# Fitting an antibody to a charged helical surface

A binder facing a mixture of charged and oily side chains has to bury the nonpolar ones without stripping water from charges it cannot pair. That was the problem posed by basic salivary proline-rich 1-like from Paramuricea clavata, of which the sequence here may be one domain. All structures and binding effects below were computed, and none was measured.

Target sequence: MQIIPMQLYTVGKRMAEAINYKEAKEEMEKHFQFVAKEIGRDWKKLGRKLKRITKTIIENIDDEFQSTEEKAYQVLMKWYQANGQAGATKEVLIKALQAIDKTSIAEELVYRDHCDPSYGTRQDFAYI

Starting antibody Fv: VH: QVQLVQSGGGVVQPGRSLKLSCLASGYDDDLYLINWVKQRPGRGLEWIGRIIPLLDLIHYNQDFKDRFTISRDKSKNTLYLQMNSLRPEDTAVYYCARLARKSSIDWGQGTLVTVSS VL: DIQMTQSPSTLSASVGDRVTITCKASENVLNFVSWYQQKPGKAPKLLIYGANHLATGVPSRFSGSGSGTDFTLTISSLQPDDFATYYCGQWLRKSWTFGQGTKVEVK

Predicted complex (target, then binder):
């Protein structure tokens, strides 16, 4: 149901922006899950390359979680929270991975957008 | 508005070298791949290699790695194919092709190279 | 390298015919297969990606199927514009390899 008076146009614009933000976040979370699965014990090195990820943040995550996979995921989530959608981009993550000699992971992130058969399918949030 | 404009072909003698150019324009990020593809007259397509611009990574088909080199000039947005020790079987049209998000492919117009005495 | 083998090499057909072209991969390529159309003097044109997804602007008479090693391109009712050469290509593992092509020509 679409409502288009000027006041309701503003509500519709805010809802569309919220849906776009959610879809972008979910896409990044899929990339974080992939990286977390592959990065192993180098999750600390990755964290040190990420803007606003402090030594204290890394230490707290190291103490709080058990597996390197979960620790890596939490570092990436903290990075996303600290920098937002505009600062915590896929391109920055890819370059950070290259900087710590994880070029194979970085390269795979590039290819997943272009070689995944499901890539390019428009997603309707209402029908997921 | 994405365009790939190719240049640098021609007729050369066996054993010589040639450098092909592919000028790219009209795109706004580095999340794409650019490939070189060979097509001999009356024959099929053969992948030479690609560059991932974001990472400055180059991958080659093993059949070409010895004699062909891919390079990029970031300041000119130009991809190059350096072909050395040319042979008659290198006579072909050479394409650059950009693979972008959503599996879109933009092809250059092709460049003819003729290796003949 | 993963090799792609197309059949037939040449196919004679009339307007209105159902045309089927097959492509076999030398090993499992999942569904990372694309189909291209090429006319003389022109660059190839993407028709199908991901084995069965129609590229933007491609007529619905084109369809793709298959997974693993066996793939098929079908033209349900051949049109005059469809006389061309067709290639399959695979993208698994960062290589890009093509079948040898199938020329569809006027009977």
């Amino acid at each position: 149901m679409q409502i288009i008076p000027m006041q309701l146009y503003t509500v519709g614009k805010r809802m569309a922006e919220a849906i776009n933000y959610k879809e972008a976040k979910e896409e990044m979370e899929k990339h974080f899950q992939f990286v977390a699965k592959e990065i192993g014990r180098d999750w600390k090195k990755l964290g040190r390359k990420l803007k606003r990820i402090t030594k204290t943040i890394i230490e707290n995550i190291d103490d709080e979680f058990q597996s390197t996979e979960e620790k890596a995921y939490q570092v990436l989530m903290k990075w996303y929270q600290a920098n937002g959608q505009a600062g915590a981009t896929k391109e920055v993550l890819i370059k950070a991975l290259q900087a710590i000699d994880k070029t194979s992971i970085a390269e795979e992130l590039v290819y997943r957008d272009h070689c995944d058969p499901s890539y390019g399918t428009r997603q309707d949030f209402a029908y997921i | 508005q994405v365009q790939l404009v190719q240049s640098g072909g021609g007729v050369v003698q066996p054993g010589r070298s040639l450098k092909l150019s592919c000028l790219a324009s009209g795109y706004d990020d580095d999340l794409y791949l650019i490939n070189w593809v060979k097509q001999r007259p009356g024959r099929g397509l053969e992948w030479i290699g690609r560059i991932i611009p974001l990472l400055d990574l180059i991958h080659y088909n093993q059949d070409f790695k010895d004699r062909f080199t891919i390079s990029r000039d970031k300041s000119k947005n130009t991809l190059y194919l350096q072909m050395n020790s040319l042979r008659p079987e290198d006579t072909a049209v050479y394409y650059c092709a950009r693979l972008a998000r959503k599996s879109s492919i933009d092809w250059g117009q092709g460049t003819l190279v003729t290796v003949s005495s | 390298d993963i090799q792609m083998t197309q059949s037939p090499s040449t196919l004679s057909a009339s307007v209105g015919d159902r045309v089927t072209i097959t492509c076999k991969a030398s090993e499992n390529v999942l569904n990372f297969v694309s189909w291209y159309q090429q006319k003389p003097g022109k660059a190839p044109k993407l028709l199908i990606y991901g084995a069965n997804h129609l590229a933007t602007g491609v007529p619905s008479r084109f369809s793709g199927s298959g997974s693993g090693t066996d793939f098929t391109l079908t033209i349900s009712s051949l049109q005059p514009d469809d006389f061309a050469t067709y290639y399959c290509g695979q993208w698994l593992r960062k290589s890009w390899t093509f079948g040898q092509g199938t020329k569809v020509e006027v009977k």

The prefixes H: and L: mark the antibody's heavy and light chains, and unprefixed residues belong to the target. Numbering runs sequentially along each chain and follows no antibody scheme. Each variant was made from the running best and compared with it.

## The acidic edge at Glu27 and Asp113

The first mutation was H:Arg101Lys, in CDR-H3. The arginine lay against Asp113 and formed salt bridges with it and Glu27. This variant scored about level with the starting design, which remained the running best. Lysine kept the charge but only grazed Asp113 and His114, suggesting that those salt bridges added little net benefit, as is common for ion pairs exposed to water.

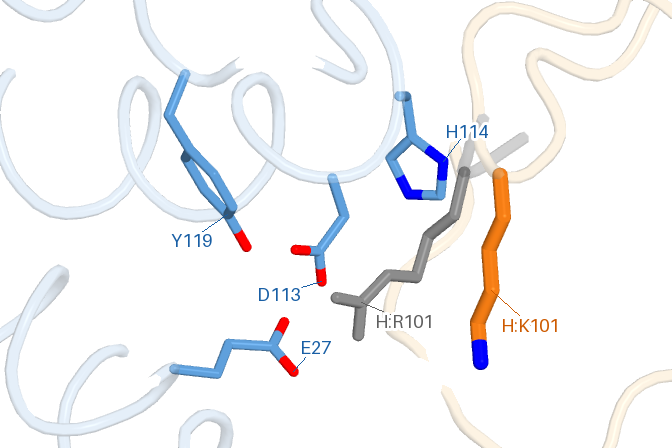
H:Arg101Lys near Glu27, Asp113 and His114, with the old side chain gray, the new one orange and target residues blue. Dashes in these pictures mark polar contacts in a single prediction; a bond that most other predictions lack is treated as absent in the text.

The next variant combined H:His59Glu, H:Arg101Val and H:Ser103Met. The histidine, in CDR-H2, hydrogen-bonded to Glu107, the arginine paired with the two acids, and the serine brushed His114 and Tyr119. The result was a far poorer predicted binder that could not be placed reliably on the target. A glutamate facing Glu107 may have been repelled, but the mutations could not be judged separately.

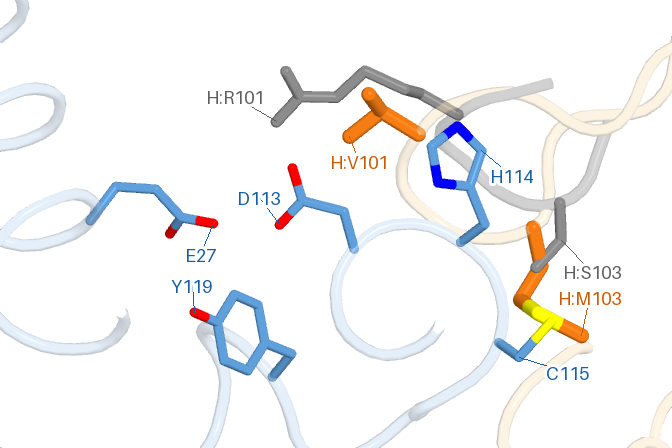
H:Arg101Val and H:Ser103Met near Glu27, Asp113, His114 and Tyr119.

H:Tyr32Trp, H:Arg50Pro and H:Arg101Tyr came next. Besides the arginine facing the acids, they replaced a CDR-H1 tyrosine at the fringe of His114 and a CDR-H2 arginine resting on Tyr111. This variant scored far below the running best, again with an uncertain binding position. Proline lacks a backbone NH and might have disturbed the base of CDR-H2, although either aromatic substitution could also have contributed.

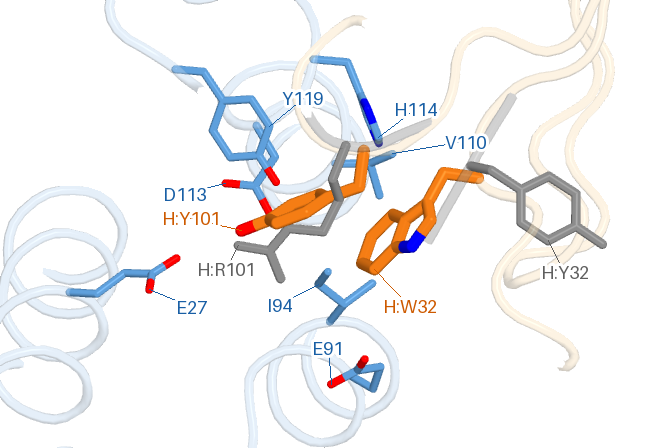
H:Arg101Tyr and H:Tyr32Trp near Glu27, Asp113 and His114, with the variant overlaid on the earlier design's pose.

## The helical face around Glu107

Another variant carried H:Leu33Ile, H:Leu57Val and L:Lys94Arg. H:Leu33 touched Tyr111 and His114, H:Leu57 covered Thr103 and Glu107, and L:Lys94 lay along Tyr111 and Glu107, pairing with the latter's charge. The prediction was essentially unchanged, and the mutations were not kept. Isoleucine met Val110 and Tyr111, the shorter valine made only faint contacts, and arginine just reached Tyr127. L:Phe32 also lost contact with Cys115. The interface apparently tolerated these conservative changes as a set.

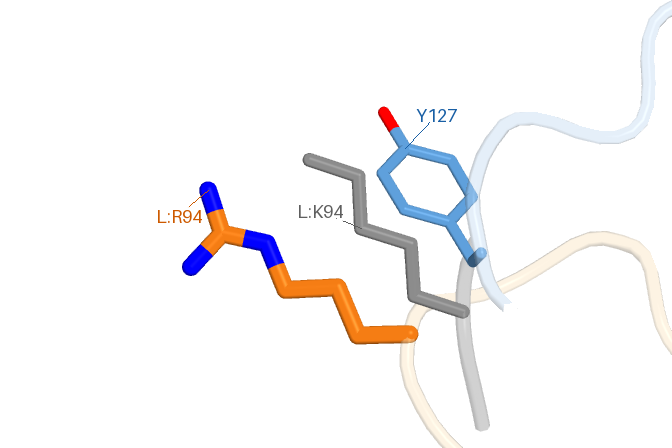
L:Lys94Arg near Tyr127, with the old binder overlaid on the new pose.

H:Leu55Gln was then tried with H:Ala100Arg and H:Lys102Arg. The leucine nestled among Ile94, Gln98, Ala106 and Glu107, with its backbone hydrogen-bonded to Gln98. The alanine's backbone bonded to His114, and the lysine leaned on Tyr119. This was a much poorer predicted binder, with no dependable model of the complex. Putting an amide against Ile94 and Ala106 could have been costly, as could crowding CDR-H3 with arginines.

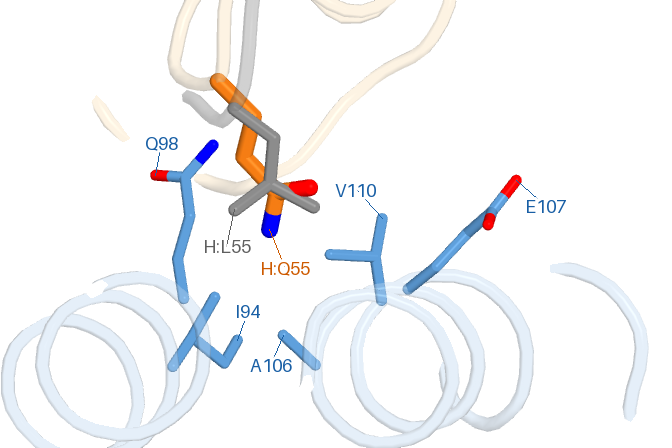
H:Leu55Gln among Ile94, Gln98, Ala106 and Glu107, with the variant overlaid on the earlier design's pose.

## The rim around His114

H:Ser103Asn altered only the serine that skimmed His114 and Tyr119. It scored much the same as the running best and was set aside. Asparagine gained a hydrogen bond to the backbone of Cys115, and H:Asp29 no longer sat near the like charge of Glu91. Both changes looked helpful, but a new hydrogen bond may merely replace one previously made with water.

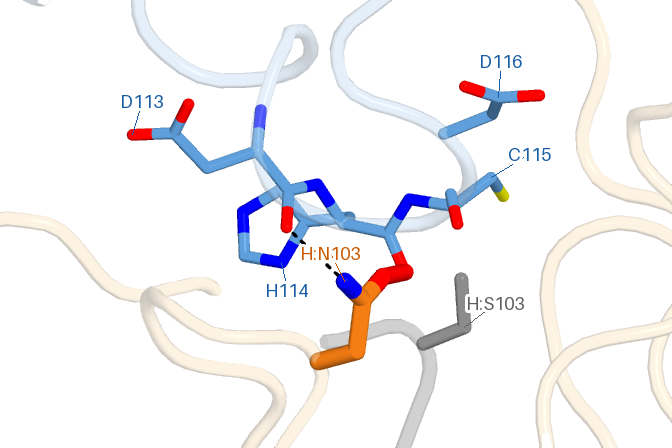
H:Ser103Asn beside His114 and Cys115.

The following variant combined H:Leu31Asn, H:Leu99Gln and H:Ser103Lys. The first leucine, in CDR-H1, rested against Glu91, the second against His114, and the serine was at the margin of the site. The combination scored far below the running best. Asparagine still touched Glu91 and added hydrogen bonds to His114, but glutamine only brushed His114 and Cys115, and lysine scarcely reached Pro117. H:Ile52 also lost contact with Glu107. The new polar bonds perhaps failed to repay the lost packing, though no single mutation could be blamed.

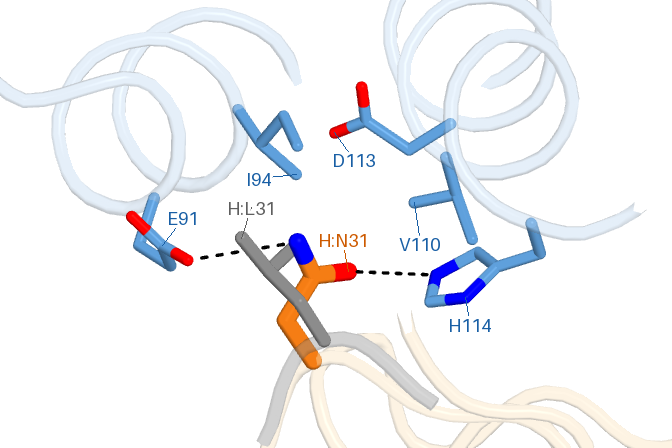
H:Leu31Asn near Glu91, Asp113 and His114.

H:Leu31Tyr, H:Leu99His and H:Lys102Tyr put rings in place of the side chains touching Glu91, His114 and Tyr119, respectively. The variant was a poorer predicted binder. H:Tyr31 spread across Ile94, Val110, Asp113 and His114 and hydrogen-bonded to Asp113, while H:Tyr102 made a backbone bond to that same aspartate. Meanwhile, H:His99 made only slight contact with His114, and H:Ala100 lost its backbone bond there. A weakened hold of CDR-H3 on His114 may have outweighed the gains.

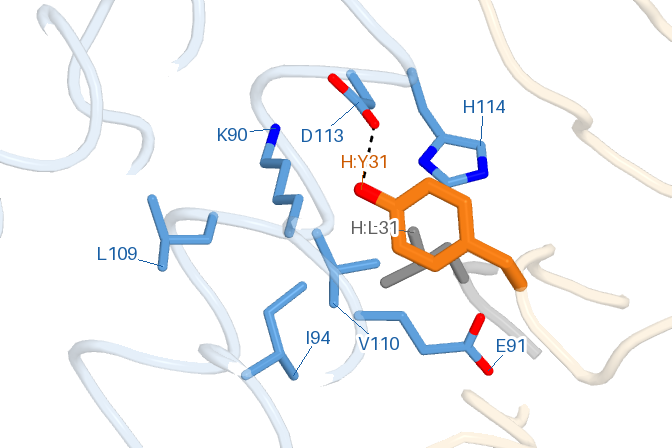
H:Leu31Tyr among Ile94, Val110, Asp113 and His114.

## The light chain and the Glu91 flank

L:Lys94Arg returned alone, replacing the CDR-L3 lysine that contacted Glu107 and Tyr111. It scored on a par with the running best and was not adopted. Arginine preserved the salt bridge to Glu107 without the lysine's packing. Since the earlier variant containing this mutation had lost the bridge at no evident cost, the position seemed permissive.

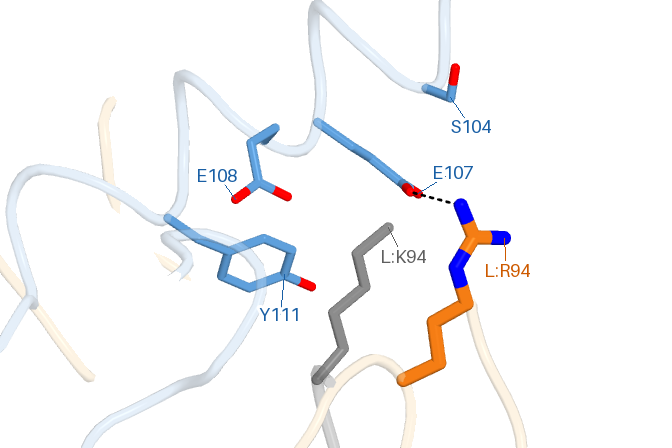
L:Lys94Arg near Glu107 and Tyr111.

H:Leu54Trp, H:Arg101Gly and L:Asn31Leu were tested together. The CDR-H2 leucine fitted against Glu91, Ile94 and Lys95, with a backbone hydrogen bond to Lys95. The arginine bridged Glu27 and Asp113, and the asparagine had no stable partner on the target. A far poorer predicted binder resulted, and its placement was unresolved. Tryptophan may have been too bulky against the helix, or glycine may have loosened CDR-H3.

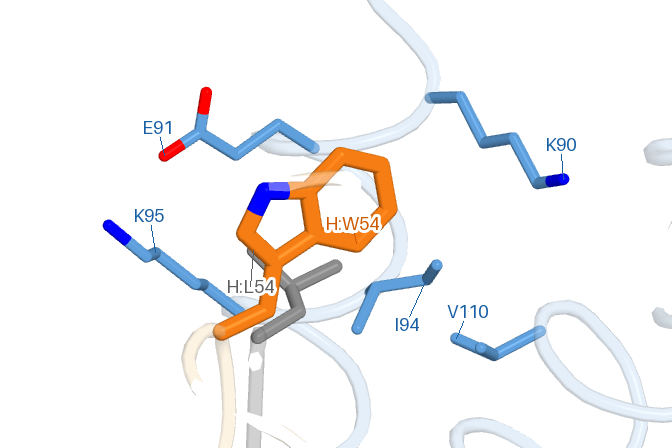
H:Leu54Trp against Glu91, Ile94 and Lys95.

L:Gly50Val added a side chain in CDR-L2, where glycine had made no lasting contact. The prediction hardly moved, so the mutation was dropped. Valine reached Pro117, a chemically suitable partner, but this peripheral patch was probably too small to matter.

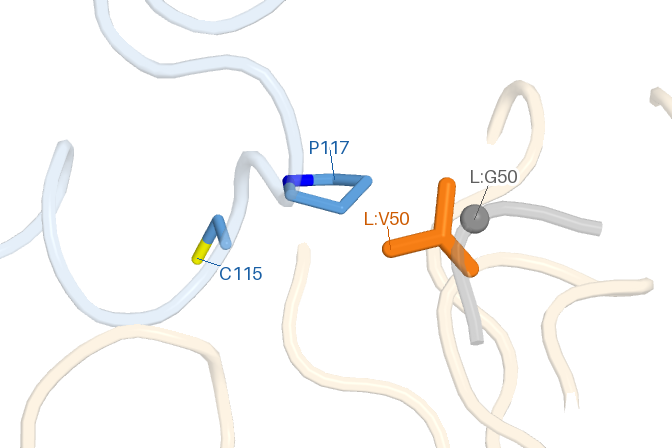
L:Gly50Val near Cys115 and Pro117.

H:Leu31Gln changed only the leucine lying against Glu91. It scored far below the running best. Glutamine made just glancing contact with Lys90, Glu91 and Asp113. Elsewhere, L:Leu30 met Asp124, L:Phe32 met Phe125 and L:His53 hydrogen-bonded to Asp116, without rescuing the design. Leucine probably suited the hydrocarbon stem of Glu91 better than an amide did. That reading was consistent with the asparagine and tyrosine variants, both of which had also brought polar groups here.

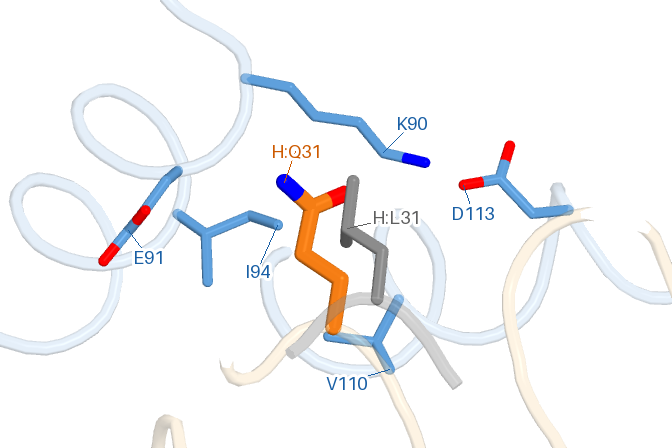
H:Leu31Gln near Lys90, Glu91 and Asp113.

## CDR-H2 and the two CDR3 loops

The next variant joined H:Leu54Ile, H:Lys102Gly and L:Leu92Ser. H:Leu54 contacted Glu91, Ile94 and Lys95, H:Lys102 touched Tyr119, and L:Leu92 had no consistent contact. This was a better predicted binder and became the running best.

The antibody shifted on the target. Isoleucine kept the leucine's neighbors but lost the backbone bond to Lys95, while glycine and serine lightly touched Asp113 and Ala126, respectively. L:Phe32 gained contact with Phe125, L:Arg93 settled against Glu108 in a salt bridge, and L:Lys94 left Tyr111. Trimming both CDR3 loops may have let the light chain seat more favorably, although the credit belonged to the three mutations jointly.

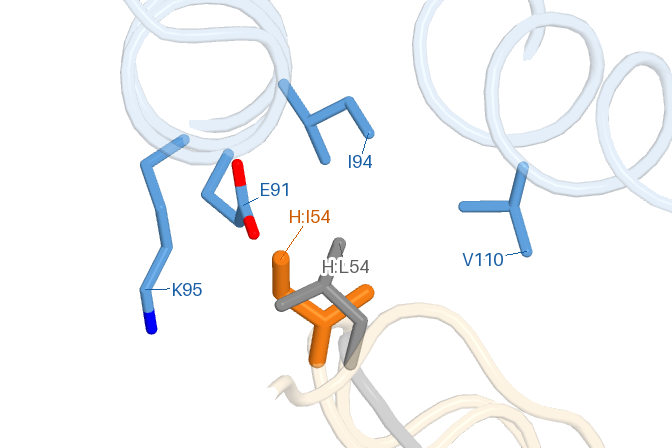
H:Leu54Ile against Glu91, Ile94 and Lys95.

On that background, H:Leu99Gln again replaced the leucine touching His114. The variant scored above the running best and took its place. Glutamine now lay against Ile128, whose backbone accepted or donated a hydrogen bond with L:Ser34. H:His59 gained packing and a hydrogen bond with Tyr111, while L:Arg93 lost its packing against Glu108 but kept the salt bridge.

Glutamine may have helped the target's tail settle between the antibody chains, offering a partly polar wall for a residue with both an oily side chain and polar backbone. The same mutation had appeared in a much poorer predicted binder, so either its companions there were harmful or its benefit required the shifted pose.

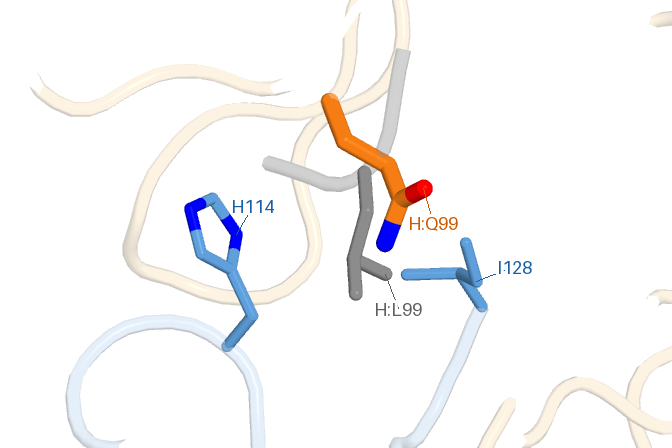
H:Leu99Gln near His114 and Ile128.

## What the predictions favor at this site

The best design overall carried H:Leu54Ile, H:Leu99Gln, H:Lys102Gly and L:Leu92Ser. It was a better predicted binder than the starting antibody, and its interface was modelled with confidence.

Final antibody Fv: VH: QVQLVQSGGGVVQPGRSLKLSCLASGYDDDLYLINWVKQRPGRGLEWIGRIIPILDLIHYNQDFKDRFTISRDKSKNTLYLQMNSLRPEDTAVYYCARQARGSSIDWGQGTLVTVSS VL: DIQMTQSPSTLSASVGDRVTITCKASENVLNFVSWYQQKPGKAPKLLIYGANHLATGVPSRFSGSGSGTDFTLTISSLQPDDFATYYCGQWSRKSWTFGQGTKVEVK

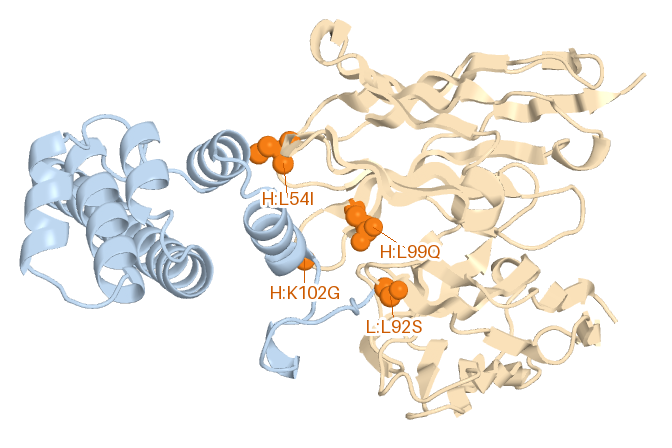
The whole final complex, with the target pale blue, the binder pale orange and side chains that differ from the start as orange spheres.

On the helices, the predictions favored medium-sized aliphatic side chains. H:Leu31 covered Lys90 and Glu91, while H:Leu33, H:Ile52, H:Ile54, H:Leu55 and H:Leu57 spanned the surface around Ile94, Ala106, Val110 and Tyr111. The evidence was most direct for keeping H:Leu31. H:His59 supplied hydrogen bonds to Glu107 and Tyr111, and L:Arg93 and H:Arg101 paired with Glu108 and Glu27, though lysine had served about equally well at the heavy-chain position.

At the target's tail, the final model favored aromatic surfaces backed by polar groups. L:Phe32 and L:Trp91 both contacted Phe125 and Ala126, and H:Gln99, L:Trp91 and L:Trp96 surrounded Ile128. L:Ser34 and L:Tyr36 bonded to the backbone of Ile128, as H:Ser103 did to that of Tyr127. The small H:Gly102 and L:Ser92 accompanied this arrangement. Because Ile128 ended the sequence modelled, these contacts could differ in a longer protein.

The clearest change to avoid was glutamine in place of H:Leu31. More tentatively, since they were tested only in combinations, the predictions argued against an acid facing Glu107, proline at the base of CDR-H2, tryptophan at H:54, a polar side chain at H:55 and an uncharged one at H:101. An extra contact at the rim did little alone, and the better predicted binders were those that kept the aliphatic cover on the helices while engaging the tail.